Designing a small helical binder for a Helicobacter DNA repair protein

The target is the methylated-DNA--protein-cysteine methyltransferase of Helicobacter, possibly a single domain of it. The site is a surface formed by helices and their neighbouring loops, with a mix of hydrophobic and polar side chains.

The target sequence is: MTLYHYYFKTPKSFPLEYLHLCANESHLLRLDFDATNFSHHTPMNTPLKLSVQALERYFLGQLFEFDAPLDLIGTFFQKQVWSALMTIPYGKTKSYDEIAKLINNPKSCRAIGNANRNNPISLIVPCHRVVRKNGALGGYNGGIEVKKWLLEFESKILNERAKNFLIS

The starting design, a three-helix minibinder of 75 residues, is: SEELKEAAKRAADEIEEDLKKIKKISEEDERYIQEGIDELIRLLSSDNTDSELFKALVLANRLKVRVMDILEAQQ

The predicted pose of the binder on its target:
């Protein structure tokens, strides 16, 4: 299977300089925050191109739902968690308890945290939108500063769009 | 299992369209709808070899959330 790699340069305000994207010929497979090896940069194929265009719009505050073709490989439980994450709207959060209830497994909060850590396509599968019930952020693949940035960014964009709608 | 994927996606789309028209869910319909969506989610989660099944799984979860929101608003 041929793999395609791209290192997406993030905005200056973002805590990390690059995101690493990995795709096969038809689907995005990974989005990682650990972008330390630029030697794997390959030509962009279609799923990478679509994903990069979506990320550009996301960081411009112009994209609120990703529709890139994803191929997520995981266990039954991981699939339940990751698909439930996709229900959390842009700029909103859910608690680990709320995700546990949604997947009919109310005692699974620690396991949900583990599934979030194993999320192969961070940001697009929005595990950053899951927080603790008391409002504490919890962990995140890119570190807590990336999680904080993403949540604050999405909230800021929603507030700005709400203001613009009211004055237009 | 292309037939399962297409049938699941079509069923999820139809339910979503119907739910857009519904402002209230009766107590009897509530159980039927929730159990049907939960069974769909279970089936799609157990056969996880294809990206289109994941997409259908996401749609089914969105329907579940919408049903829960409608029911909460009726309280």
């Amino acid at each position: 299977m041929t793999l395609y790699h791209y290192y997406f340069k993030t905005p200056k305000s973002f805590p990390l300089e690059y995101l690493h994207l990995c795709a096969n010929e038809s689907h995005l497979l990974r989005l990682d925050f650990d972008a330390t090896n630029f030697s794997h940069h390959t030509p962009m194929n279609t799923p990478l191109k679509l994903s990069v265009q979506a990320l550009e719009r996301y960081f411009l505050g112009q994209l609120f739902e990703f529709d890139a073709p994803l191929d997520l490989i995981g266990t039954f439980f991981q699939k339940q968690v990751w698909s439930a994450l996709m229900t959390i709207p842009y700029g909103k959060t859910k608690s680990y308890d709320e995700i546990a209830k949604l997947i009919n497994n109310p005692k699974s909060c620690r396991a949900i945290g583990n599934a979030n850590r194993n999320n192969p396509i961070s940001l697009i599968v929005p595990c950053h939108r899951v927080v603790r019930k008391n409002g504490a952020l919890g962990g995140y693949n890119g570190g807590i500063e990336v999680k904080k940035w993403l949540l604050e960014f999405e909230s800021k964009i929603l507030n700005e769009r709400a203001k613009n709608f009211l004055i237009s | 299992s292309e037939e399962l994927k297409e049938a699941a996606k079509r069923a999820a789309d139809e339910i979503e369209e119907d739910l857009k028209k519904i402002k209230k869910i009766s107590e009897e319909d509530e159980r039927y709808i929730q159990e049907g969506i939960d069974e769909l989610i279970r089936l799609l989660s157990s056969d996880n070899t294809d990206s289109e099944l994941f997409k259908a799984l996401v749609l089914a979860n969105r329907l579940k959330v919408r049903v829960m929101d409608i029911l909460e608003a009726q309280q």

All structures and outcomes here come from comparing computed models of the complex, and none is measured. Every substitution is in the binder, and each mutant is built on and judged against the template, meaning the best design so far.

How does the Phe54 to Leu mutant stack up against the template? Roughly level, by prediction. On binder helix 3, Phe54 rests against the target's Leu72, Trp82, Ser83 and Met86, a largely hydrophobic patch. The smaller Leu reaches only Leu72. The binder shifts, losing its hydrogen bonds to target Asn104 but bringing helix 1 against target Phe76 and Lys79, which may compensate. The template keeps Phe54.

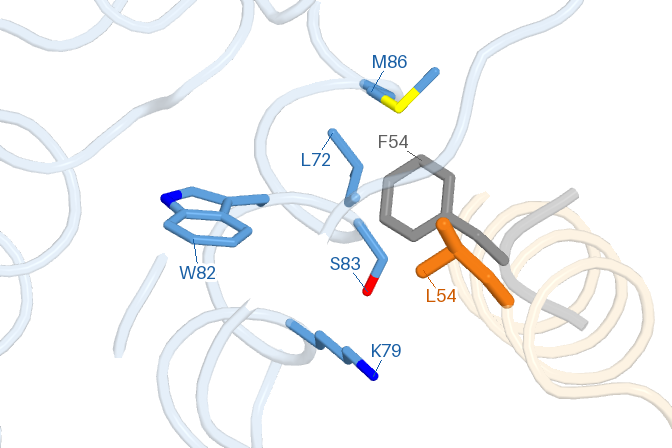
Phe54 to Leu is shown with target Leu72, Lys79, Trp82, Ser83 and Met86, with the old side chain gray, the new one orange and target residues blue. Throughout, dashed lines are the polar contacts of just the one model drawn; the text goes by what most predictions agree on, which may be fewer bonds.

Would Phe54 to Tyr, Asn61 to Asp and Lys64 to Phe together make a stronger or a weaker candidate? Far weaker, the prediction says. In the template, Phe54 covers the hydrophobic patch, Asn61 hydrogen-bonds to target Ser83, and Lys64 hydrogen-bonds to target Asn104 and the backbone of Leu102. The mutant cannot be placed reliably on the target, so its contacts are unknown, and this result alone does not single out a culprit.

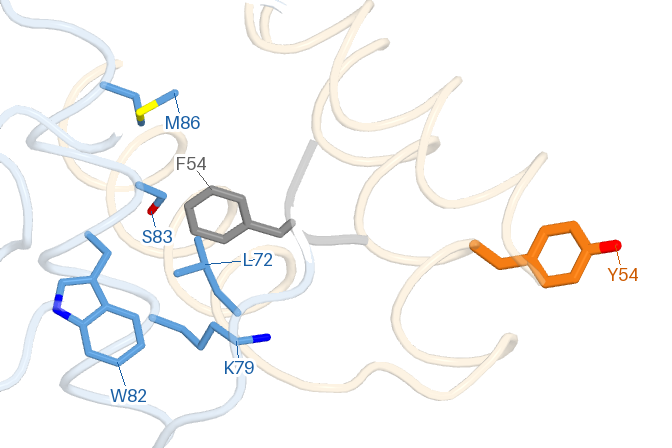
Phe54 to Tyr is laid onto the template's pose, beside target Leu72, Lys79, Trp82, Ser83 and Met86.

Is combining Asp38 to Gln, Phe54 to Asp and Val58 to Leu favourable or unfavourable for binding? Unfavourable, as modelled. Gln38, on helix 2, loses the hydrogen bond to target Asn104, while Leu58 stays by target Ser83 and Met86. Asp54 trades hydrophobic packing for a salt bridge with target Lys79, but also lies near the like charge of target Asp71, and the binder shifts. That trade is plausibly costly, though it is not tested alone.

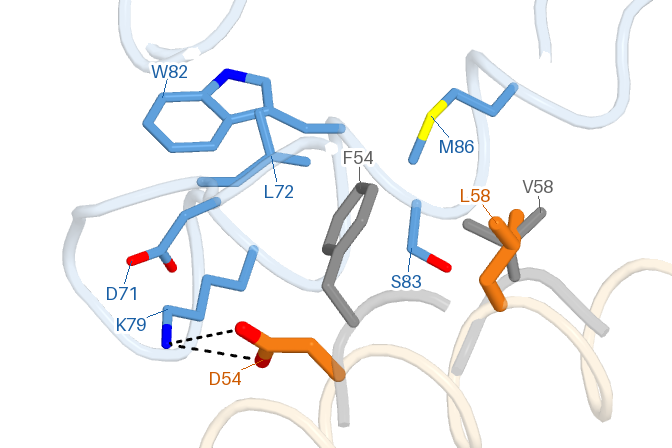
Phe54 to Asp and Val58 to Leu appear with target Asp71, Leu72, Lys79, Trp82, Ser83 and Met86.

Where does Val65 to Met stand against the template? Behind it in predicted binding. Both side chains reach from helix 3 to the target's Thr87 and Leu102, so the longer Met finds no new partner. Nearby, binder Arg62 loses its hydrogen bond to the backbone of target Met86. Met may pay the price of ordering a flexible chain without getting anything back.

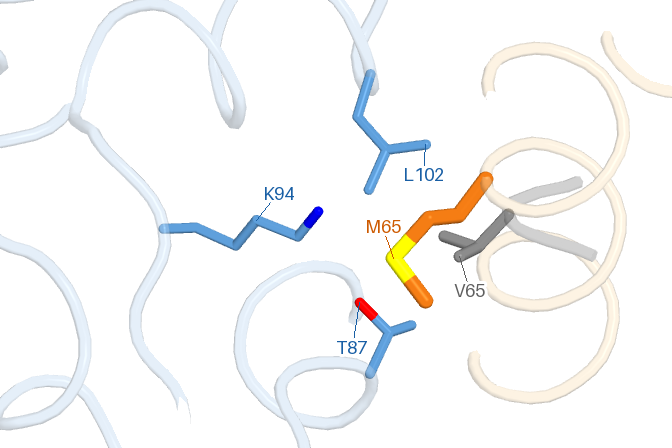
Val65 to Met is shown with target Thr87, Lys94 and Leu102.

Would a mutant with Leu57 to Gln, Val58 to His and Val65 to Trp bind more strongly or more weakly? Much more weakly, the model suggests. The original nonpolar side chains line helix 3 and between them touch target Ser83, Met86, Thr87 and Leu102. No dependable arrangement emerges for the mutant. Burying polar groups at 57 and 58 could be the trouble, but the three effects cannot be separated here.

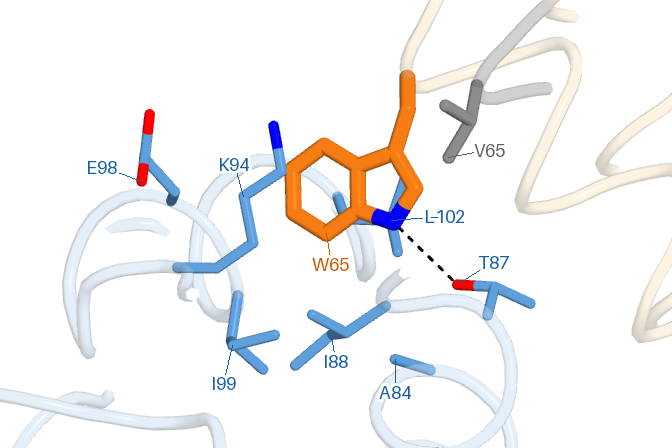
Val65 to Trp appears among target Ala84, Thr87, Ile88, Lys94, Glu98, Ile99 and Leu102.

Does Arg42 to Met help or hurt binding? Neither; it is predicted to be neutral. Arg42, on helix 2, only grazes target Phe76, whereas Met settles against the ring, a natural partner for it. Meanwhile binder Asn48 loses touch with target Lys79, so gain and loss may cancel. The starting design remains the template.

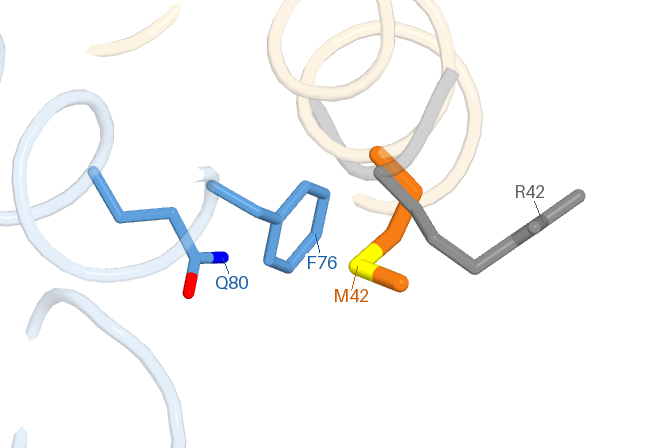
Arg42 to Met is shown with target Phe76 and Gln80.

How does Phe54 to Tyr on its own compare with the template? Far behind it in computed binding. Phe54 nestles among target Leu72, Trp82, Ser83 and Met86, and with Tyr the model finds no trustworthy placement for the binder. The only addition is a hydroxyl, which presumably lacks room or a hydrogen-bond partner there. This substitution could by itself account for the poor showing of the earlier triple mutant that contains it.

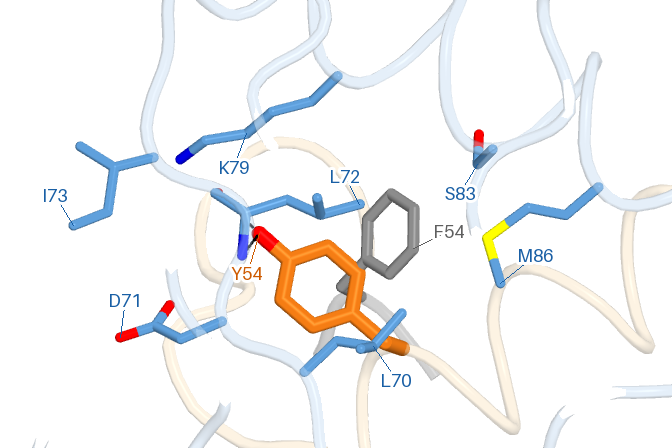
Phe54 to Tyr appears with target Leu70, Asp71, Leu72, Ile73, Lys79, Ser83 and Met86.

Would Ser45 to Ile, Phe54 to Ala and Val58 to Trp give a stronger or a weaker candidate? A far weaker one, by prediction. In the template, Ser45 touches target Phe76, while Phe54 and Val58 share target Ser83 and Met86. The mutant's position is too uncertain to read contacts from. Ala may leave the hydrophobic patch uncovered and Trp may crowd its edge, though neither idea is tested separately.

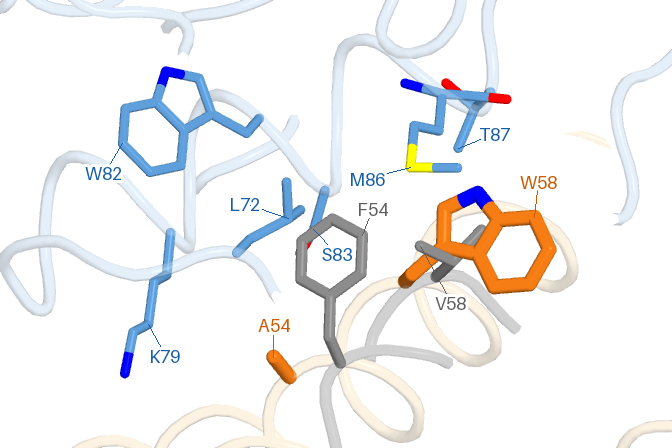
Phe54 to Ala and Val58 to Trp are shown with target Leu72, Lys79, Trp82, Ser83, Met86 and Thr87.

Are Asn48 to Tyr, Ser51 to His and Val65 to Trp together favourable or unfavourable? Favourable for predicted binding. Trp65 keeps Val's contacts with target Thr87 and Leu102, extends to Lys94 and Glu98, and hydrogen-bonds to Thr87. A broad ring carrying an NH seems well suited to this partly polar surface. His51 hydrogen-bonds to the backbone of target Leu70, where Ser bonds to target His27. In the binder's loop, Tyr48 gives up Asn's contacts with target Gly74 and Lys79.

Elsewhere, binder Glu3 and Leu4 come to rest on target Phe76, while hydrogen bonds to target Asn104 and the Met86 backbone disappear. This mutant cannot show which substitution earns the gain, and all three pass into the new template.

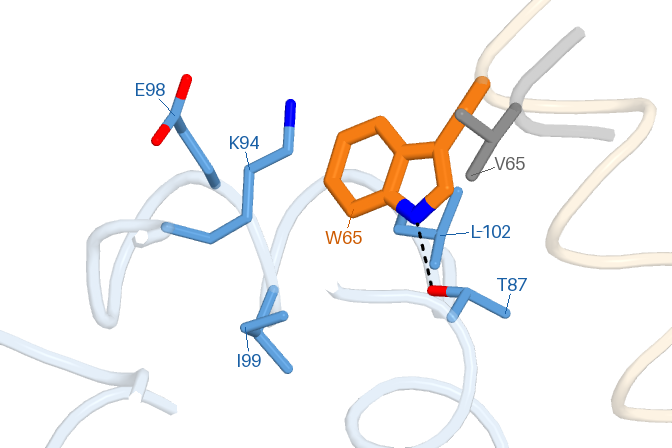
Val65 to Trp is shown with target Thr87, Lys94, Glu98, Ile99 and Leu102.

How does Asn61 to Tyr stack up against this template? Ahead of it, as modelled. Asn61, in the middle of helix 3, hydrogen-bonds to target Ser83 and touches Leu102. Tyr spreads across the target's Ser83, Ala84, Leu102 and Ile103 and hydrogen-bonds to Gln80. It probably helps by covering more nonpolar surface while still finding a polar partner. Binder Glu14 and Leu57 also gain contact with target Asn104 and Gln80, respectively. Tyr61 joins the template.

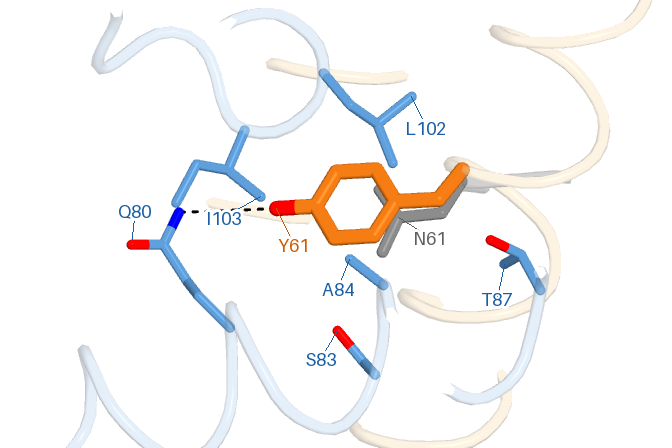
Asn61 to Tyr appears with target Gln80, Ser83, Ala84, Thr87, Leu102 and Ile103.

Would Glu3 to Gln strengthen or weaken the candidate? Neither; its predicted binding is about the same. On helix 1, both side chains lean on target Phe76, suggesting that their similar shape matters more than charge. Binder Phe54 picks up a contact with target Lys79, to no clear benefit. Glu3 stays.

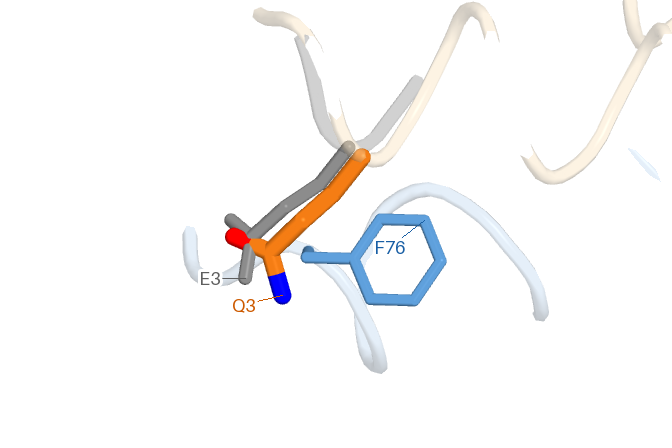
Glu3 to Gln is shown beside target Phe76.

Is Lys64 to Gln good or bad for binding? Unfavourable, according to the model. Lys64 lies against target Leu102 and hydrogen-bonds to its backbone. The shorter, neutral Gln keeps the packing but loses the bond. Binder Glu14 and Met68 also lose contact with target Asn104 and Lys101, respectively. The Lys amine may be particularly well placed for a backbone carbonyl near the end of this target helix.

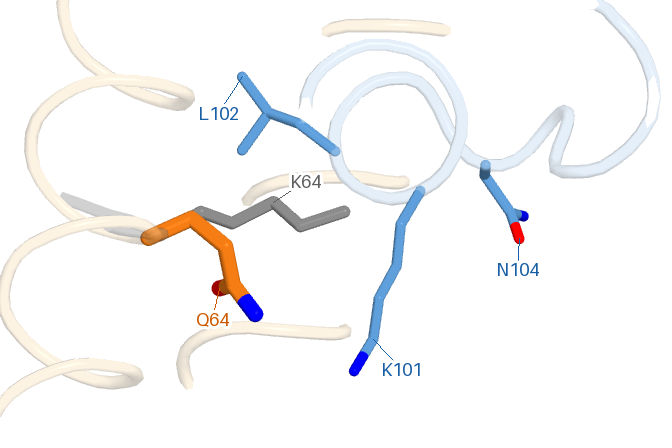
Lys64 to Gln appears with target Lys101, Leu102 and Asn104.

How does Lys64 to Arg measure up to the template? Its predicted binding falls behind. Arg retains the positive charge and both interactions with target Leu102, and adds a hydrogen bond to target Asn104. Binder His51 also gains one to the backbone of target Leu70. These contacts do not explain the decline. Lys64 stays.

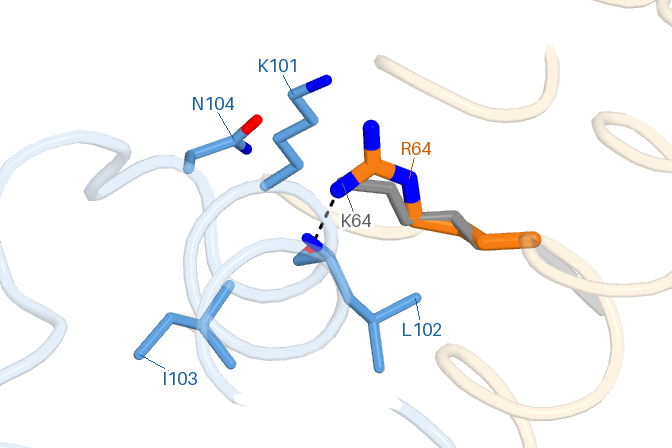
Lys64 to Arg is shown with target Lys101, Leu102, Ile103 and Asn104.

Would Thr49 to Ser make a stronger or a weaker binder? Neither; the two are predicted to be about equivalent. This loop position makes no lasting contact with the target in either form, so losing a methyl group probably matters little. Binder His51 again gains a hydrogen bond to the backbone of target Leu70, without evident benefit. The template keeps Thr49.

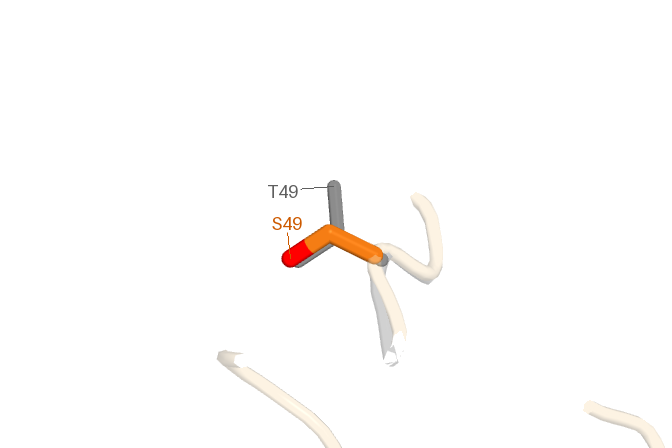
Thr49 to Ser is shown with no target residue close enough to draw.

Is Trp65 to Val favourable or unfavourable for binding? Strongly unfavourable, by prediction. In the template, Trp65 hydrogen-bonds to target Thr87 and lies against Lys94, Glu98 and Leu102. With Val restored, the binder can no longer be positioned with any certainty. This isolates Trp65 as important to the present template, even though the starting design manages with Val, perhaps because it has other contacts to rely on.

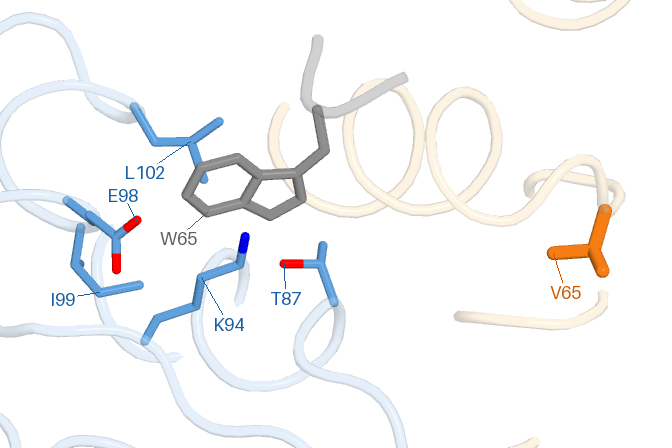
Trp65 to Val is laid onto the template's pose, beside target Thr87, Lys94, Glu98, Ile99 and Leu102.

The best design overall carries Asn48 to Tyr, Ser51 to His, Asn61 to Tyr and Val65 to Trp. Its interface is modelled with confidence, and it is predicted to bind far better than the start.

Its sequence is: SEELKEAAKRAADEIEEDLKKIKKISEEDERYIQEGIDELIRLLSSDYTDHELFKALVLAYRLKWRVMDILEAQQ

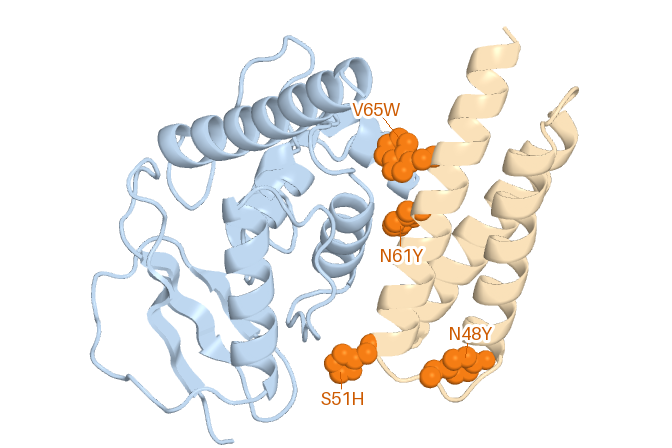
The whole final complex shows the target in pale blue and the binder in pale orange, with side chains that differ from the start as orange spheres.

What, then, does this target want from a binder? The predictions favour an interface carried by helix 3, with three aromatic side chains. Phe54 covers the patch around target Leu72, Trp82 and Met86, with Leu an acceptable alternative in the starting design. Tyr61 and Trp65 each pair broad packing with a hydrogen bond, to target Gln80 and Thr87 respectively. Lys is preferred at 64, by the backbone of target Leu102. In support, the nonpolar Leu57 and Val58 lie over target Ser83, His51 hydrogen-bonds to target His27, Asp50 and Arg62 form salt bridges with target Lys79 and Glu65, and helix 1 covers target Phe76.

The predictions argue against Tyr at binder position 54, Gln or Arg at 64, Met at 65, and a return from Trp65 to Val. Asp or Ala at 54, polar residues at 57 and 58, and larger residues at 58 also look risky, although they are seen only in combination with other substitutions.